The target is a TfoX N-terminal domain-containing protein from Chloroflexota, and the sequence used here may be a single domain of it.

Target sequence: MAEPYLKMLTEMIASFKLPIQDDVLLECKHFFSGAALYANGKICASLTPAGFGLKLPEEVRDRLFEEGEGKELRYFDAAPVKREYVVLSQSVVDDPERLNSLLKLSIGYVVEGSRAA

Starting design, a 66-residue minibinder: QSEFEDALFMVGAEGFLDKVKRSKNPKRLIRNFKSSLKRQVKKTKDPGEIKIKKHVIKELDKMLAQ

Predicted complex (target, then binder):
Amino acid sequence: MAEPYLKMLTEMIASFKLPIQDDVLLECKHFFSGAALYANGKICASLTPAGFGLKLPEEVRDRLFEEGEGKELRYFDAAPVKREYVVLSQSVVDDPERLNSLLKLSIGYVVEGSRAA
Amino acid sequence: QSEFEDALFMVGAEGFLDKVKRSKNPKRLIRNFKSSLKRQVKKTKDPGEIKIKKHVIKELDKMLAQ
């Protein structure tokens, strides 16, 4: 069975000319029920039946929730909420400028968090 | 991040491997987690949940065999 999520995610990432820092490796890979974007081997986004989820700093997440532009991420009904993630509304996903900005924030957040750990 | 680490992440157990490293009784921790997952798998009809949790169980069995 073809996995449409990897193709969709790969095309999405390729359509953005993300300012790639030389020390950041971005990869799209299969992620059980969908696909995920990895920055230096750490997940920063996933595209699954649960939606397009993006790991983001707390202040960015709070703003998205307040504006009605995000919801909590659970990978299945009984799963815990992934607190550092927001599932973006379709209106945000369909806005290239906003999506690009949020992807940059997510990648930076993940890369910075990896070095702190 | 390995497929095992991805599965742990999805089930909300992303700190489990560090917990095992620090435990005075790591095999007891692993067995308890496995038992909990087996009960959860029996209670759910969600095929995604089943697939992910069975993968974790398989990896826990590998750890116990070592």

The site on the target is rich in aromatic side chains: Phe31, Tyr38 and Tyr85 lie in strands, while Phe32, Tyr75 and Phe76 lie in loops, as do the charged Asp77 and Lys82. The binder meets it mainly through helices 1 and 4. All structures and binding effects described here are computed, not measured, and may be mistaken.

## Trial 1: F9S

In binder helix 1, Phe9 rests against target Phe31, Tyr75, Lys82 and Tyr85, and its backbone hydrogen-bonds to Lys82. The serine variant is a poorer predicted binder. No reliable pose emerges, probably because a small polar side chain cannot cover this largely aromatic patch.

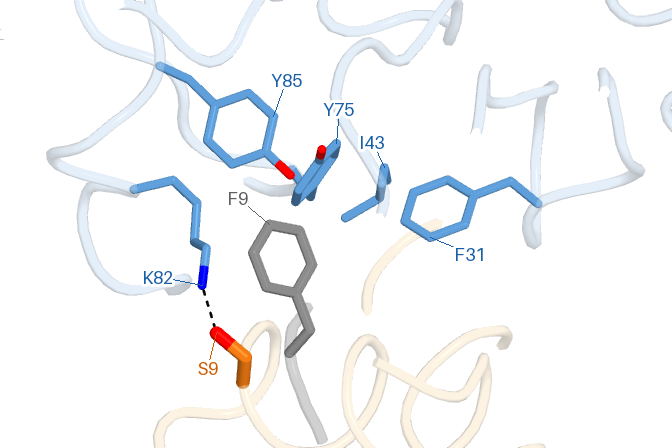
F9S beside target Phe31, Tyr75, Lys82 and Tyr85, with the old side chain in gray, the new one in orange and target residues in blue. Dashes in these pictures mark polar contacts in a single prediction; a bond that most other predictions lack is treated as absent in the text.

## Trial 2: E49M

Glu49, in binder helix 4, lies against target Phe76. With methionine there, the design is predicted to bind worse. Its placement on the target is uncertain, so no contacts explain the loss.

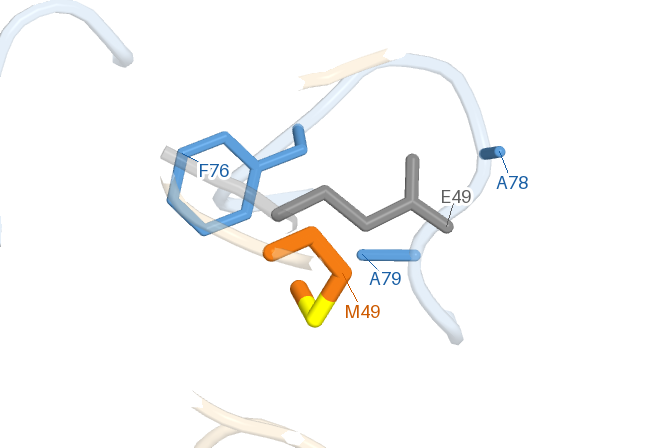
E49M with target Phe76, Ala78 and Ala79.

## Trial 3: G48Q

The binder's neighboring Gly48 makes no consistent contact with the target. Glutamine yields a better predicted binder, which becomes the working design. Gln48 hydrogen-bonds to target Ser33, while a backbone hydrogen bond between binder Gln1 and target Gly41 disappears. The gain may come from reaching the target, or from replacing flexible glycine with a residue that favors a helix.

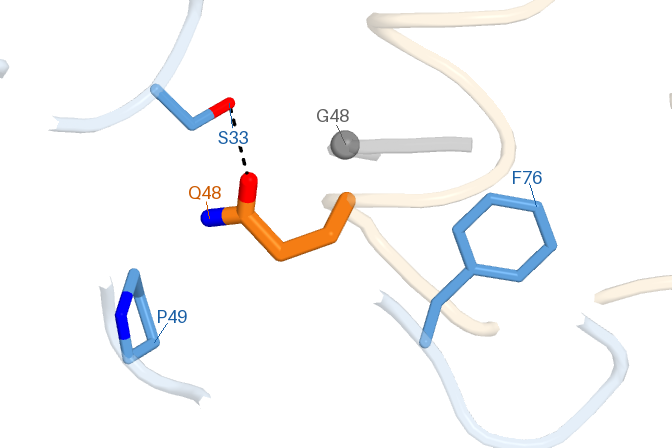
G48Q with target Ser33, Pro49 and Phe76.

## Trial 4: I52T

Further along helix 4, binder Ile52 presses on target Phe76. Predicted binding is worse with threonine, which only grazes the ring. Threonine is branched like isoleucine but smaller and more polar, so it probably offers too little hydrophobic surface.

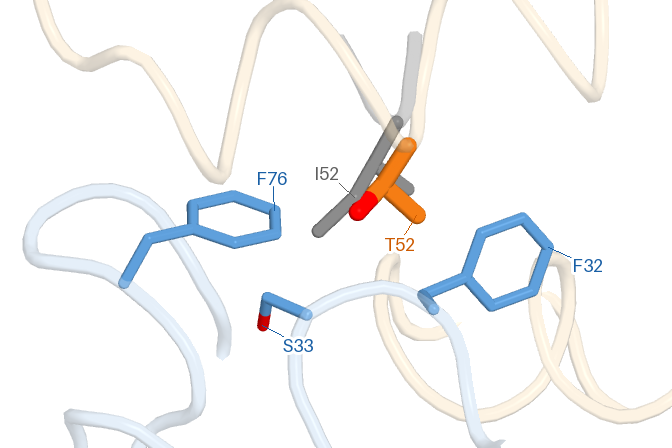
I52T with target Phe32, Ser33 and Phe76.

## Trial 5: I52A

Alanine now replaces the same isoleucine, the binder's contact with target Phe76. This too is a poorer predicted binder. Ala52 merely brushes target Phe32, although binder Phe9 gains a contact with target Ile43. A methyl group seems too short to stand in for isoleucine.

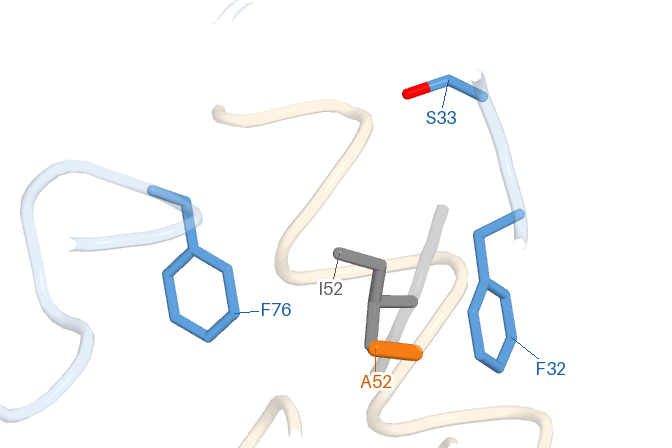
I52A with target Phe32, Ser33 and Phe76.

## Trial 6: F9G

This edit removes the side chain of binder Phe9, which lies against target Phe31, Tyr75, Lys82 and Tyr85. The variant is predicted to bind far worse. Gly9 hardly reaches target Pro80 and Lys82, and the binder also loses Asp6's hydrogen bond to target Tyr38 and Glu14's salt bridge to target Lys82. Bulk at position 9 appears to hold the surrounding contacts in place.

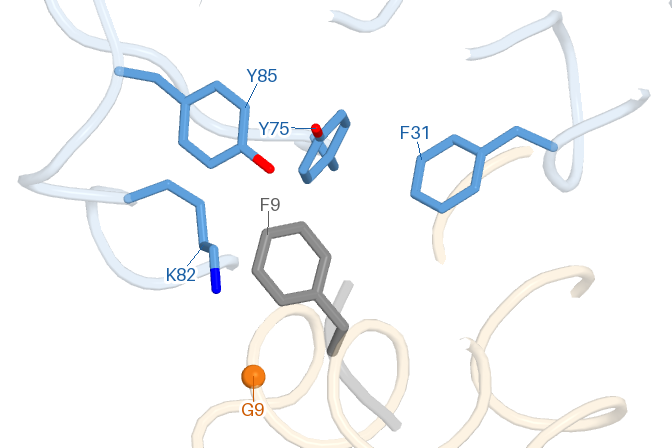
F9G with target Phe31, Tyr75, Lys82 and Tyr85.

## Trial 7: H55Y

His55, in binder helix 4, sits against target Phe32. Tyrosine makes the design a poorer predicted binder. The larger ring still meets Phe32, so the contacts leave the decline unexplained.

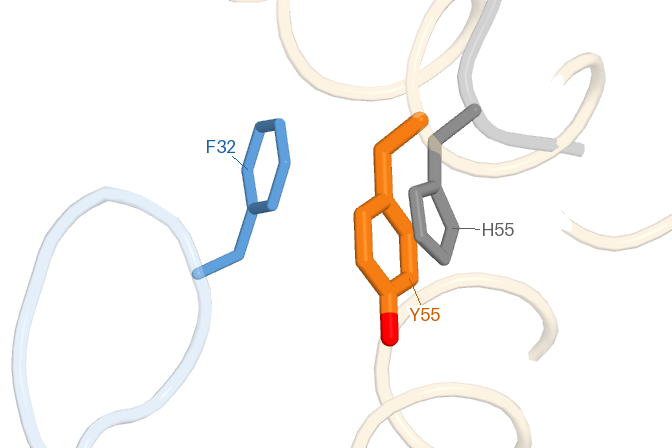
H55Y with target Phe32.

## Trial 8: V11M

Val11, in binder helix 1, touches target Phe76. The methionine variant is predicted to bind better and takes over as the working design. Met11 has the same partner, but its longer, flexible side chain may fit the ring more closely, and methionine generally suits a helix better than valine.

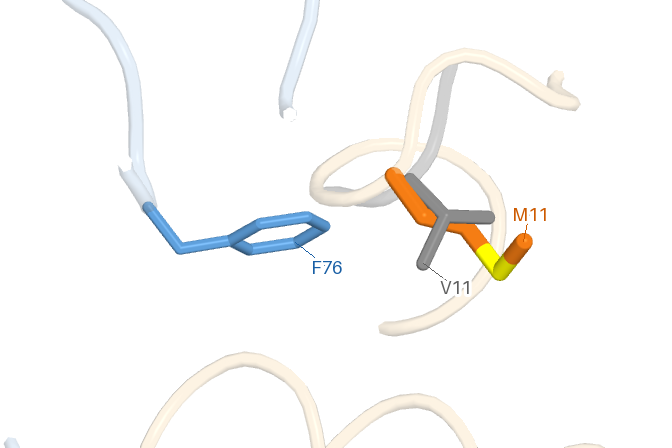
V11M with target Phe76.

## Trial 9: E49A

Binder Glu49, lying against target Phe76, is shortened to alanine. The result is a poorer predicted binder, although Ala49 keeps that contact. Since methionine also fares worse, glutamate's charge may contribute something, but no target partner for it is evident.

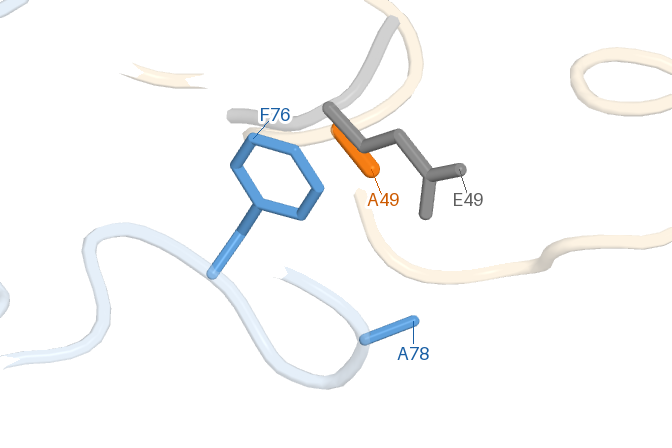
E49A with target Phe76 and Ala78.

## Trial 10: I52M

In the working design, binder Ile52 contacts both target Phe32 and Phe76. Methionine in its place is predicted to bind worse. Met52 reaches both rings, and binder Phe9 picks up target Ile43. Taken with threonine and alanine, this suggests that the position needs isoleucine's branched shape as well as its hydrophobic bulk.

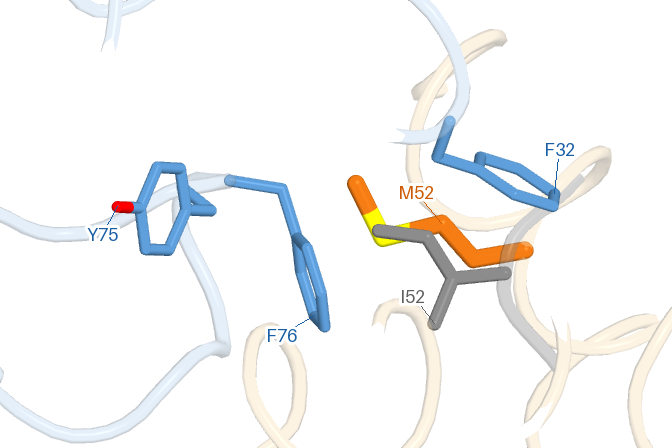
I52M with target Phe32, Tyr75 and Phe76.

## Trial 11: E49T

Threonine is next to replace binder Glu49 against target Phe76. It gives a far poorer predicted binder. Thr49 retains the contact; elsewhere, binder Phe9 and Asp46 gain packing against target Ile43 and Asp77 respectively, while binder Asp6 loses its hydrogen bond to target Tyr38. All three replacements remove the charge, and threonine's low helix propensity may add a further cost.

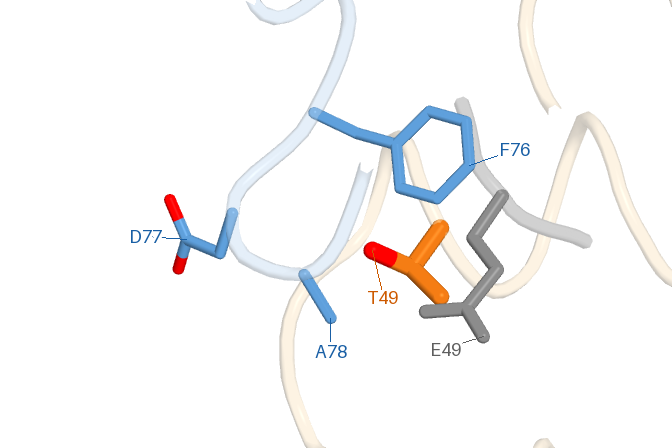
E49T with target Phe76, Asp77 and Ala78.

## Trial 12: G12K

Gly12, in the binder loop after helix 1, lightly touches target Pro80 and Lys82. With lysine, the design is predicted to bind far worse, and no dependable pose is found. A long, positive side chain could crowd this spot or repel Lys82, or the loop may need glycine's backbone freedom.

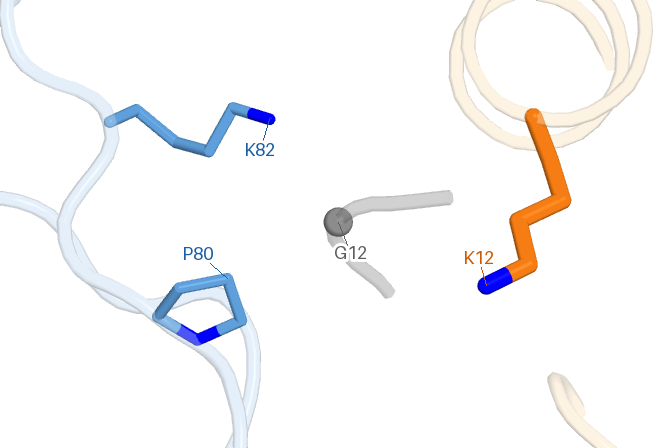
G12K near target Pro80 and Lys82, with the variant laid onto the earlier design's pose.

## Trial 13: E3A

Glu3, early in binder helix 1, now only skims target Phe32. The alanine variant is a better predicted binder and is carried forward as the working design. Ala3 makes equally little contact, but binder Asp6 trades its hydrogen bond to target Tyr38 for one to the backbone of Phe32, and packs against that residue. Binder Gln48 loses its bond to target Ser33. Removing a nearby negative charge may let Asp6 settle more favorably.

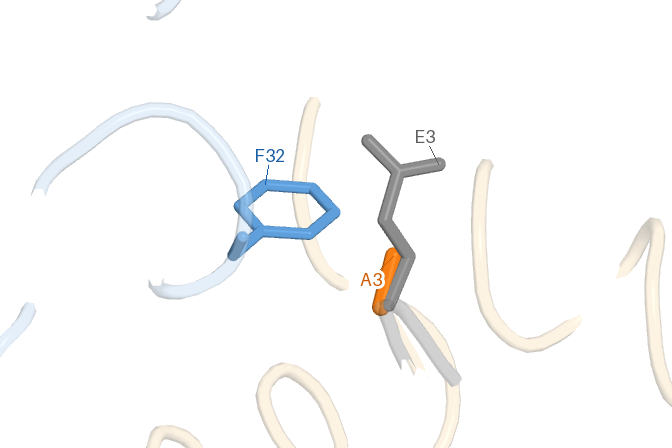
E3A near target Phe32, with the old binder laid onto the new pose.

## Trial 14: F9L

Binder Phe9 now contacts target Phe31, Tyr75 and Lys82. Leucine leaves predicted binding about the same, and the working design keeps phenylalanine. Leu9 packs only against Phe31 but preserves the backbone hydrogen bond to Lys82. Set beside serine and glycine, it suggests that a sizeable hydrophobic group matters more here than an aromatic ring.

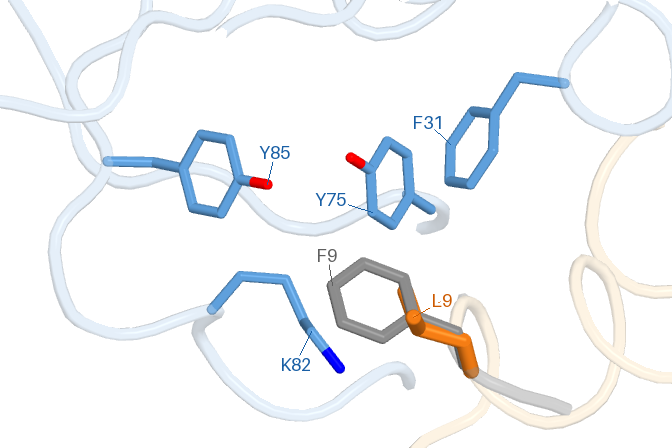
F9L with target Phe31, Tyr75, Lys82 and Tyr85.

## Trial 15: D46I

Asp46, in the binder loop before helix 4, hydrogen-bonds to the backbone of target Asp77, which brings two negative charges close together. The isoleucine variant is predicted to bind far worse. Ile46 scarcely contacts target Phe76 and Asp77, though binder Gln48 regains its bond to target Ser33. The lost hydrogen bond seems to outweigh any relief from repulsion, and aspartate may also stabilize the start of the helix.

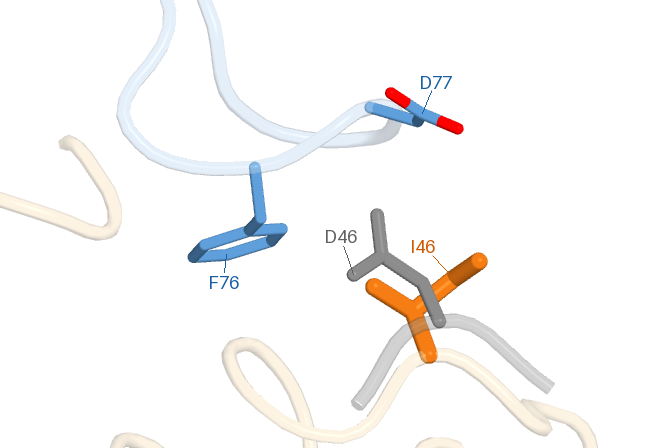
D46I with target Phe76 and Asp77.

## Trial 16: D6R

In helix 1, binder Asp6 lies against target Phe31 and Phe32 and hydrogen-bonds to the latter's backbone. Arginine produces a far poorer predicted binder. Arg6 keeps only the Phe31 contact, while binder Gln48 again bonds to target Ser33. A long, positive side chain probably cannot reproduce the short carboxylate's fit against the backbone.

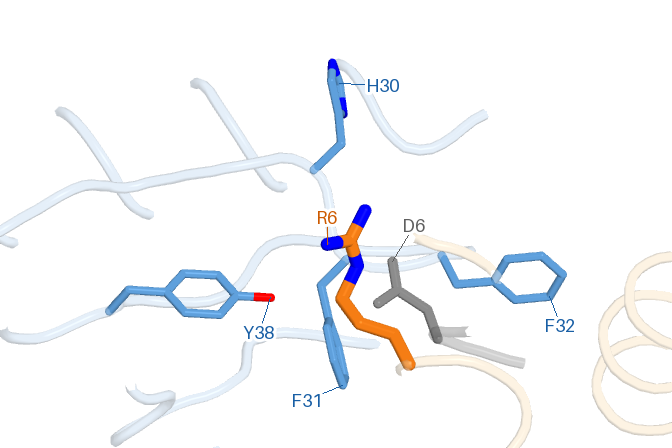
D6R with target His30, Phe31, Phe32 and Tyr38.

## The final design

The best design combines G48Q, V11M and E3A. It is a far better predicted binder than the starting design, and its interface is modelled with confidence.

Final sequence: QSAFEDALFMMGAEGFLDKVKRSKNPKRLIRNFKSSLKRQVKKTKDPQEIKIKKHVIKELDKMLAQ

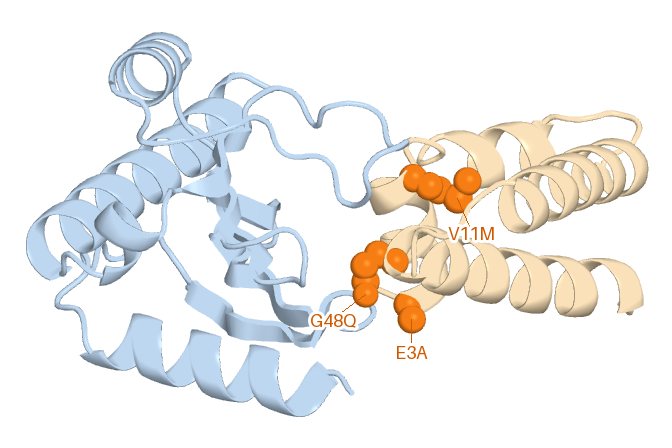
The whole final complex, with the target in pale blue, the binder in pale orange and the side chains that differ from the start as orange spheres.

## What this target wants from a binder

The predictions favor close packing around the target's aromatic rings. Binder position 9 needs a large hydrophobic side chain, phenylalanine or leucine, against target Phe31. Position 52 prefers isoleucine, contacting target Phe32 and Phe76, and methionine improves on valine at position 11 against Phe76. Binder Ala7, Met10, Lys51 and Lys53 also pack on the target's rings, and Glu14 pairs with target Lys82, but these positions are untested.

Among the binder's polar contacts, the predictions favor Asp6 and Asp46, both bonded to target backbone, along with Glu49 and His55. They prefer alanine to glutamate at position 3, and glutamine to glycine at position 48, where it ends up against target Pro49 and its bond to target Ser33 appears dispensable.

The edits to avoid, on these predictions, shrink binder position 9 to serine or glycine, alter the shape at 52, or put arginine at 6 or lysine at 12. Larger or more hydrophobic side chains are not reliably helpful either, as isoleucine at 46, methionine at 49 and tyrosine at 55 all lower predicted binding.